# Reading a Nanobody Interface, One Substitution at a Time

The target is an ATPase from a Nitrospirota bacterium, and the sequence used here may be just one domain of it. The binder is a nanobody of 119 residues, numbered straight along the chain. All structures and binding outcomes below come from computation; none has been measured in a laboratory.

Target sequence: MFIRLIAPESLHLGFASAGVECIPVETAQDAWPVIAESIAQPDLAILLIATTIAEPWRAELEQVQASRAFPLILEIPDLAHEPPRGADILSSLMTRFGLKV

Starting binder: QVQLVESGGGLVQAGGSLRLSCGASGTTISIYAMGWYRQASGKQRELVASIASGDIIAYADSVKGRFTISRDNAKNTVYLQMNSLKPEDTAVYYCKASRIRSSRDISYWGQGTQVTVSS

## The site and the starting contacts

The binding site is mixed. The target's helices supply W32, P33, V34, A36, E37, I39, A40 and E60, its strands supply R4, E21 and I23, and its loops add W57 and R68. Greasy patches therefore sit among several acids and one prominent arginine.

In the starting model, the binder's A33 (CDR1) touches the target's P33. From CDR2, A52 meets A36, I56 covers I39, A40 and R68, and A58 rests on W32, which L47 in the framework also contacts along with W57. In CDR3, I100 reaches R4, I23, V34 and E37, S103 hydrogen-bonds to E21, and D105 lies against V34. Each mutant below is compared with the baseline, the best design so far.

## CDR1 and the CDR2 turn

The first substitution is A to K at position 33, where the small alanine touches the target's P33. The A33K variant is predicted to bind the target worse, so the baseline stays as it was. The model gives no reliable placement for the lysine. A likely reason is that a long, charged chain suits this small, greasy contact poorly.

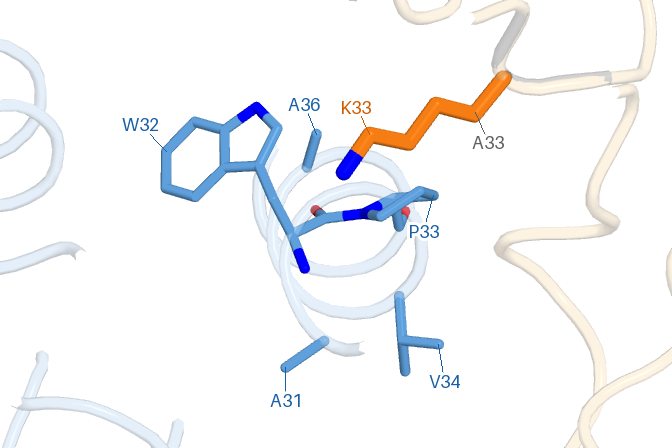
The A to K substitution at position 33, laid onto the earlier design's pose, with the old side chain in gray, the new one in orange and the target's residues, including W32, P33 and A36, in blue. Only one of the repeated predictions is pictured each time, with dashes for its possible hydrogen bonds; the text counts only contacts that most of the models share.

Next comes G to P at position 54, in CDR2, where the glycine only grazes the target's R68. Once G54P is made, the binder is expected to grip the target more tightly than the baseline does, and the proline is carried forward. It makes no lasting contact itself, but its neighbors do: S53 hydrogen-bonds to R68, while D55 forms a salt bridge with R68 and a hydrogen bond to S67. The binder's A33 now touches E37 instead of P33. Proline is more rigid than glycine, which may help hold the loop in a useful shape.

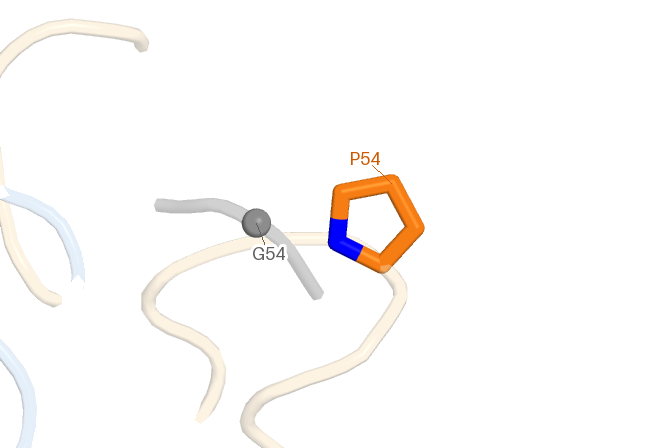
The G to P substitution at position 54, with the old binder laid onto the new pose and no target residue close enough to be drawn.

Position 33 returns with A to V, replacing the alanine that now touches E37. When A33V is introduced, the modelled complex with the target is tighter, and valine joins the baseline. V33 reaches P33, A36 and E37, although D55 loses its hydrogen bond to S67 and S103 loses one made by its backbone to E21. The extra greasy surface probably outweighs those losses.

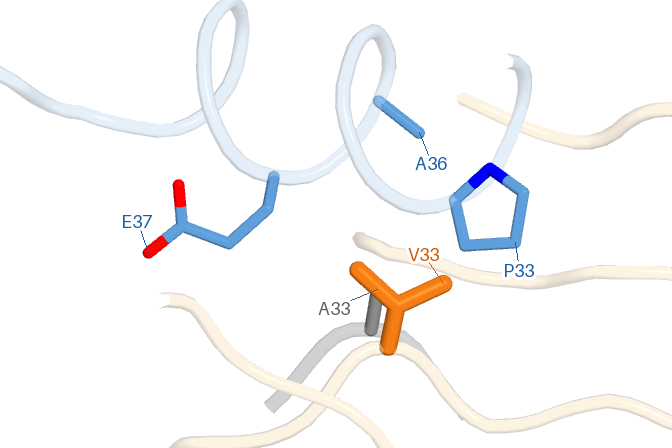
The A to V substitution at position 33, near the target's P33, A36 and E37.

## CDR2 across the tryptophan and the isoleucine

A to T at position 58 changes the alanine resting on the target's W32. The A58T variant is predicted to bind the target worse and is set aside. The contacts alone don't explain this: T58 gains a hydrogen bond to W32 and touches E60, while the only listed loss is V33's contact with A36.

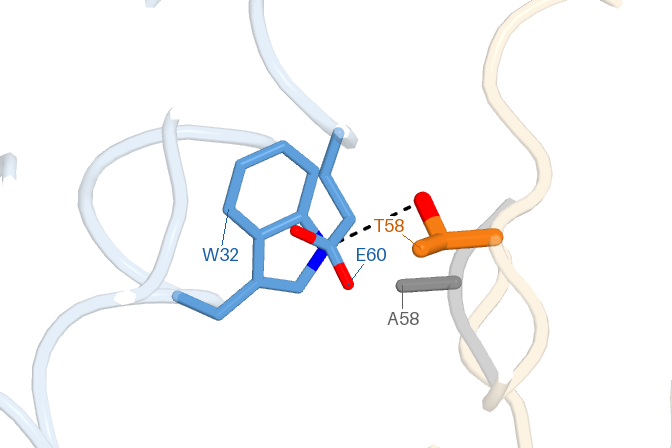
The A to T substitution at position 58, beside the target's W32 and E60.

I to M at position 56 alters a side chain that covers A36, I39, A40 and R68. Once I56M is made, the binder is expected to grip the target much more loosely than the baseline does, so isoleucine stays. M56 keeps A36 and I39 but loses A40 and R68, and a new contact between S103 and E21 doesn't make up for it. The flexible methionine seems to cover this patch less fully.

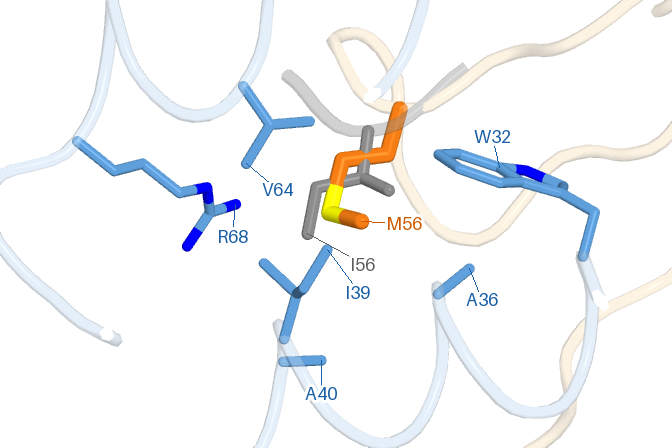
The I to M substitution at position 56, near the target's A36, I39, A40 and R68.

The next mutant combines V to I at position 33 with A to L at position 58, enlarging the contacts at P33, A36 and E37 and at W32. When both are introduced, the modelled complex with the target is much weaker, and neither is kept. Neither new side chain settles into a dependable position. Crowding is possible, but the pair cannot show which change is responsible.

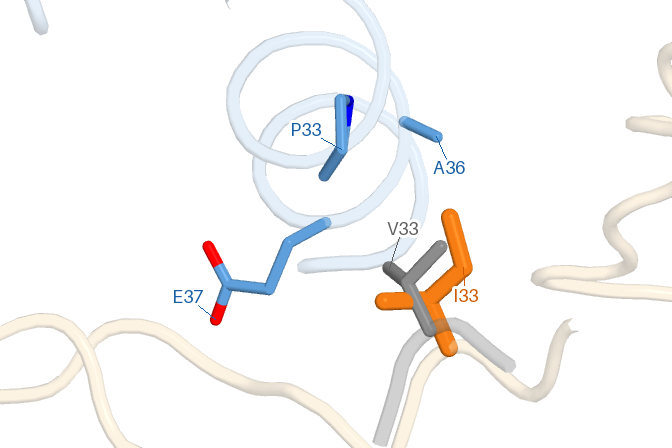
The V to I substitution at position 33, from the V33I and A58L pair, near the target's P33, A36 and E37.

## The base of CDR3 and the arginine contact

S to R at position 98 replaces a small CDR3 residue that lies at the fringe of the target's P33. The S98R variant is predicted to bind the target much worse, and serine remains. The arginine has no trustworthy placement, perhaps because there is little room for so large a side chain.

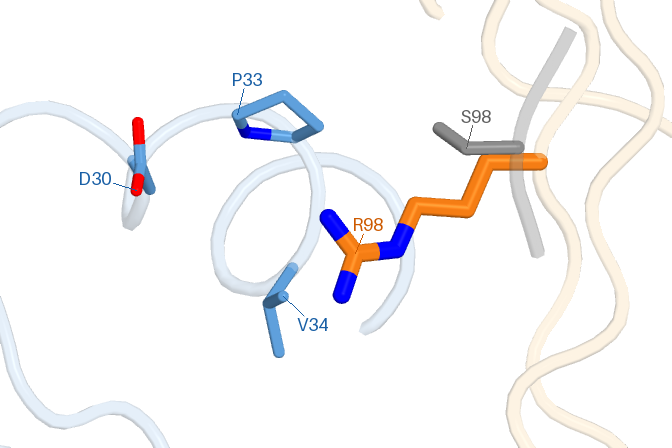
The S to R substitution at position 98, near the target's D30, P33 and V34.

D to Y at position 55 removes the aspartate that forms a salt bridge with the target's R68. Once D55Y is made, the binder is expected to grip the target much more loosely than the baseline does, so it is dropped. Y55 finds no stable partner, and I56 also loses R68. New contacts from S50 to W32 and S103 to E21 don't compensate, plausibly because tyrosine lacks the charge that pairs with arginine.

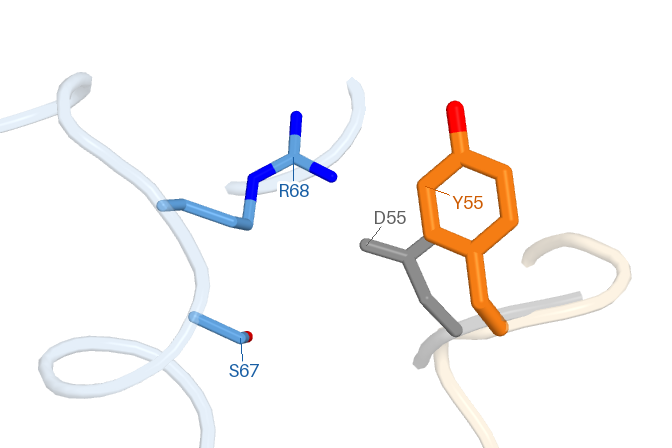
The D to Y substitution at position 55, near the target's S67 and R68.

D to G at the same position takes the side chain away altogether. When D55G is introduced, the modelled complex with the target is weaker, and aspartate stays. The salt bridge to R68 disappears and nothing replaces it, which is probably the main cost.

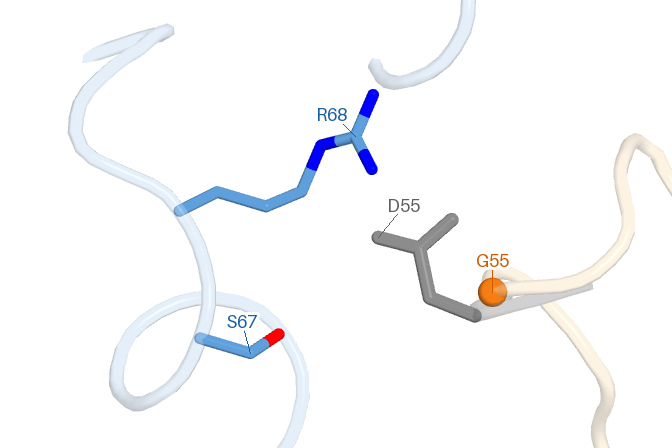
The D to G substitution at position 55, near the target's S67 and R68.

## CDR3 between the acid and the greasy pocket

Two changes come together here: A to V at position 58, on the target's W32, and S to R at position 103, where serine hydrogen-bonds to E21. The A58V and S103R variant is predicted to bind the target about as well as the baseline, which is left unchanged. V58 adds contacts with E60 and Q63, but R103 touches I23 rather than pairing with E21, and I56 loses A36. Gains and losses may cancel, though the pair doesn't separate them.

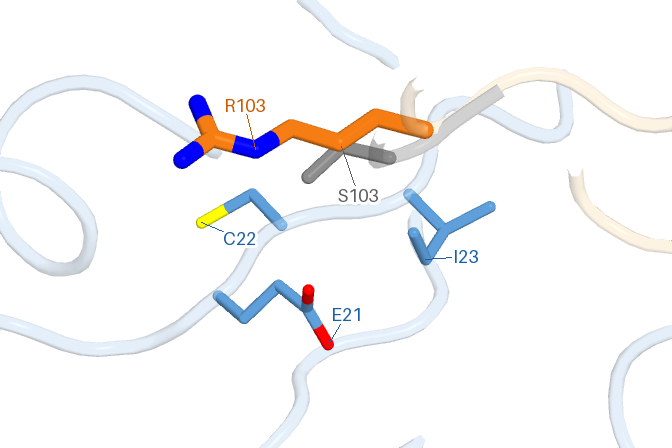
The S to R substitution at position 103, from the A58V and S103R pair, near the target's E21, C22 and I23.

I to S at position 100 shrinks the CDR3 side chain that reaches R4, I23, V34 and E37. Once I100S is made, the binder is expected to grip the target much more loosely than the baseline does, so isoleucine stays. S100 keeps only V34, and S103's hydrogen bond to E21 and D105's contact with V34 also go. Small, polar serine likely cannot replace isoleucine's greasy surface.

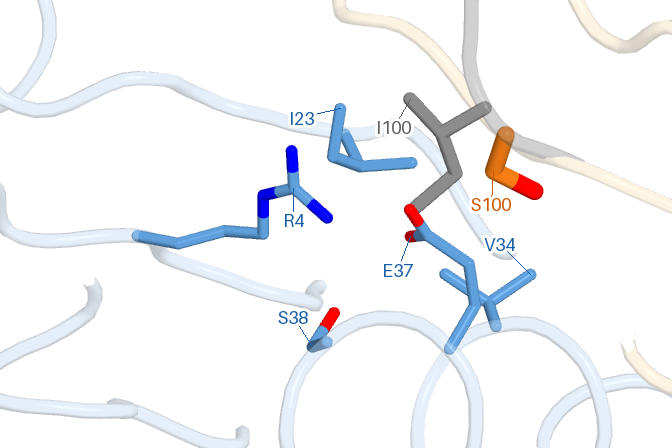
The I to S substitution at position 100, near the target's R4, I23, V34 and E37.

## CDR1 and CDR2 revisited

D to N at position 55 keeps the size of the side chain but removes the charge that pairs with the target's R68. When D55N is introduced, the modelled complex with the target is weaker, and it is not adopted. The salt bridge is lost, despite new contacts from S50 to W32 and S98 to P33. This suggests that the negative charge matters, not just the shape.

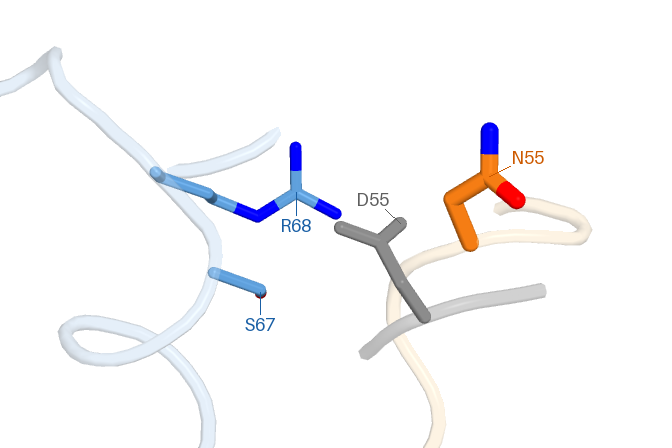
The D to N substitution at position 55, near the target's S67 and R68.

V to L at position 33 lengthens the side chain touching the target's P33, A36 and E37. The V33L variant is predicted to bind the target much worse, and valine remains. L33 has no well-defined placement, so the model offers little detail, but the extra bulk may not fit.

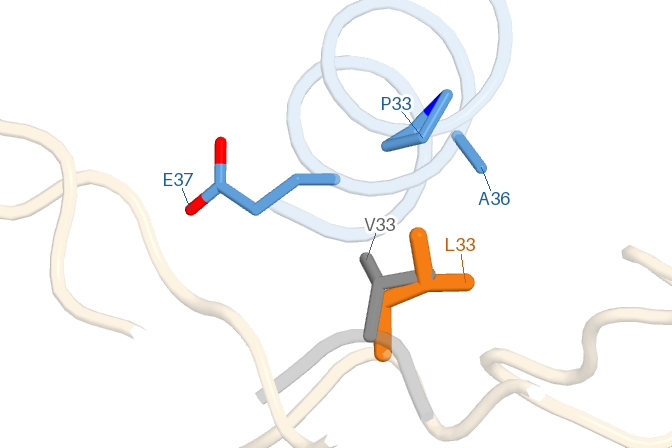
The V to L substitution at position 33, near the target's P33, A36 and E37.

The next mutant pairs A to E at position 52, where alanine touches the target's A36, with R to V at position 99, where arginine skims E37. Once both are made, the binder is expected to grip the target much more loosely than the baseline does, and both are rejected. Neither residue is placed reliably. Together they add a negative charge and remove a positive one near an acidic residue, a plausible but unseparated cause.

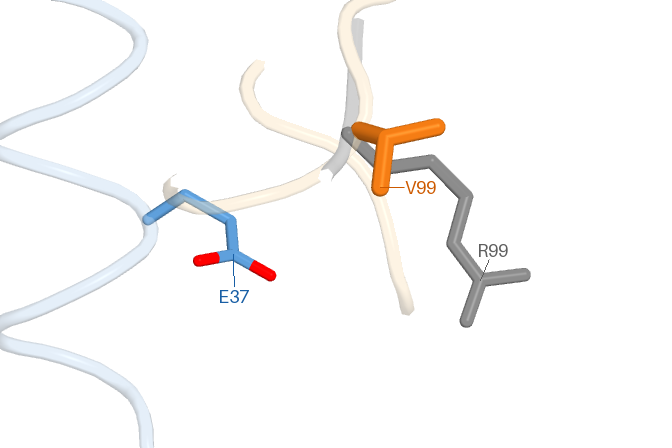
The R to V substitution at position 99, from the A52E and R99V pair, laid onto the earlier design's pose near the target's E37.

Another pair puts threonine at both position 52, on A36, and position 56, where isoleucine spans A36, I39, A40 and R68. When A52T and I56T are introduced, the modelled complex with the target is much weaker, so both original residues stay. Neither threonine has a convincing position. Losing greasy surface at position 56 may contribute, but the two effects are not isolated.

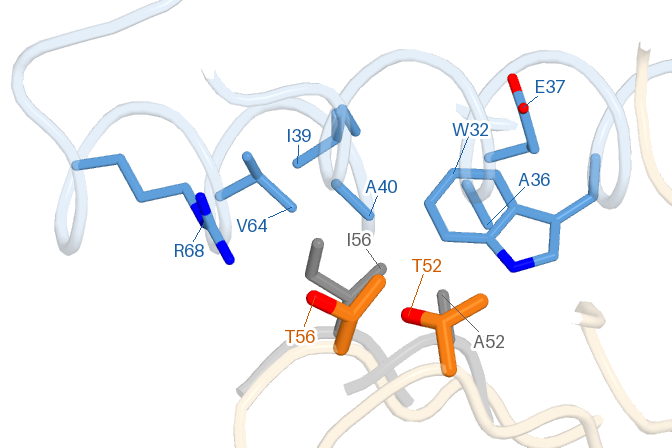
The A to T substitution at position 52 and the I to T substitution at position 56, near the target's A36, I39, A40 and R68.

## The CDR3 tip and the tryptophan patch

S to F at position 103 replaces the serine that hydrogen-bonds to the target's E21. The S103F variant is predicted to bind the target worse, and serine is retained. F103 touches E21 and I23 but cannot keep the side chain's hydrogen bond, a probable loss beside an acid.

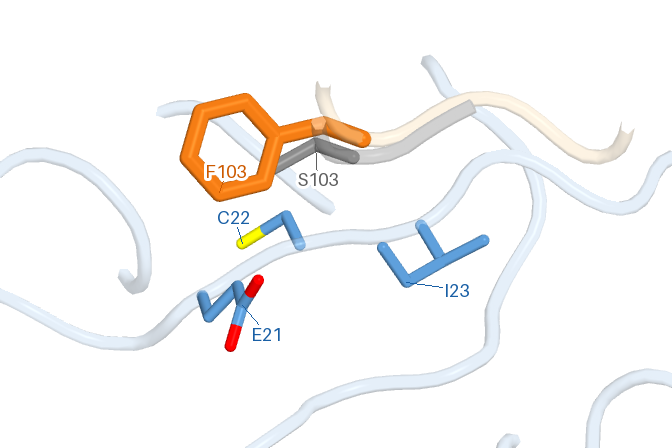
The S to F substitution at position 103, near the target's E21, C22 and I23.

S to N at position 50, at the edge of W32, is combined with D to G at position 105, where aspartate lies against V34. Once both are made, the binder is expected to grip the target more loosely than the baseline does, and neither is kept. N50 gains a hydrogen bond and closer contact with W32, while G105 loses V34. That loss may matter more, but the pair cannot prove it.

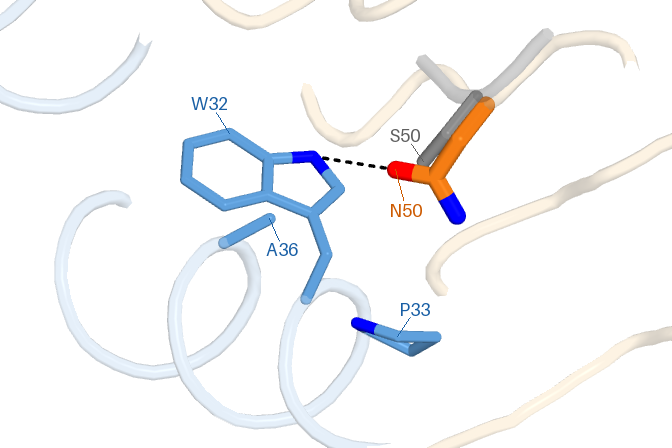
The S to N substitution at position 50, from the S50N and D105G pair, near the target's W32, P33 and A36.

S to D at position 103 places an acid where serine hydrogen-bonds to E21. When S103D is introduced, the modelled complex with the target is much weaker, and serine stays. D103 makes no lasting contact, and D105 loses V34. Repulsion between two negative charges is the likely reason.

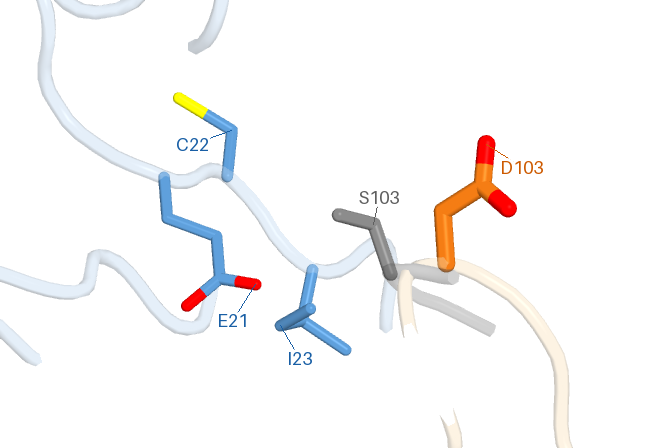
The S to D substitution at position 103, near the target's E21, C22 and I23.

The last mutant joins A to L at position 58, on the target's W32, with D to A at position 105, beside V34. The A58L and D105A variant is predicted to bind the target better, and both substitutions enter the baseline. L58 spans W32, W57 and E60, while A105 only skims I23 and V34. The broader greasy contact with two tryptophans probably helps, although the share owed to D105A is unknown.

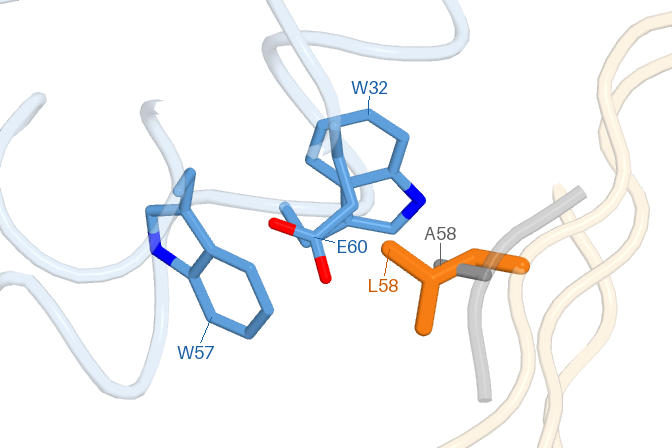
The A to L substitution at position 58, from the A58L and D105A pair, near the target's W32, W57 and E60.

## What this target wants from a binder

The best design carries A33V, G54P, A58L and D105A, and is predicted to bind far better than the starting one.

Final binder: QVQLVESGGGLVQAGGSLRLSCGASGTTISIYVMGWYRQASGKQRELVASIASPDIILYADSVKGRFTISRDNAKNTVYLQMNSLKPEDTAVYYCKASRIRSSRAISYWGQGTQVTVSS

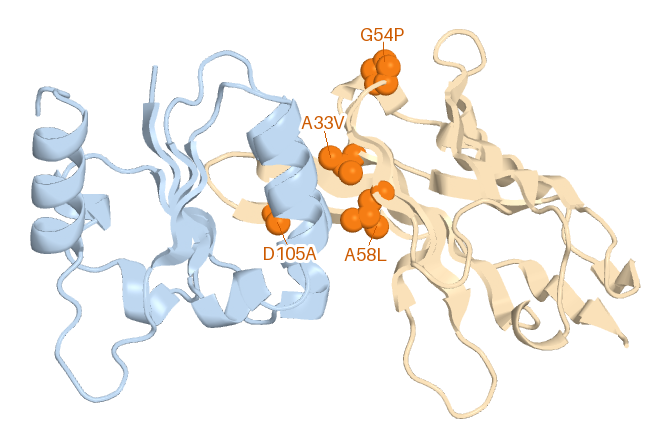
The whole final complex, with the target in pale blue, the binder in pale orange and the side chains that differ from the start as orange spheres.

The predictions favor a compact greasy side chain at position 33, against the target's P33 and E37. Valine does better than alanine, while lysine and leucine do worse; isoleucine fails only in a pair, so its own effect is uncertain. At position 56, isoleucine suits the patch formed by A36, I39, A40 and R68. Methionine is worse, and threonine fails alongside a second change. At position 100, a sizeable greasy residue is favored over serine.

Position 55 calls for a negative charge facing R68, since tyrosine, glycine and asparagine all lose the salt bridge and all fare worse. Position 103 favors a small polar residue that can hydrogen-bond to E21. Aspartate is the clearest thing to avoid there, phenylalanine is also worse, and arginine is no improvement when paired with A58V.

Position 58 depends on context. Leucine succeeds beside D105A, where it covers W32 and W57, but fails beside V33I, and threonine is worse alone. Proline at position 54 helps without touching the target, a reminder that loop shape can matter as much as contact. Finally, the predictions disfavor a bulky arginine at position 98, and they advise caution at position 52, where both substitutions tried fail, though each came with a partner.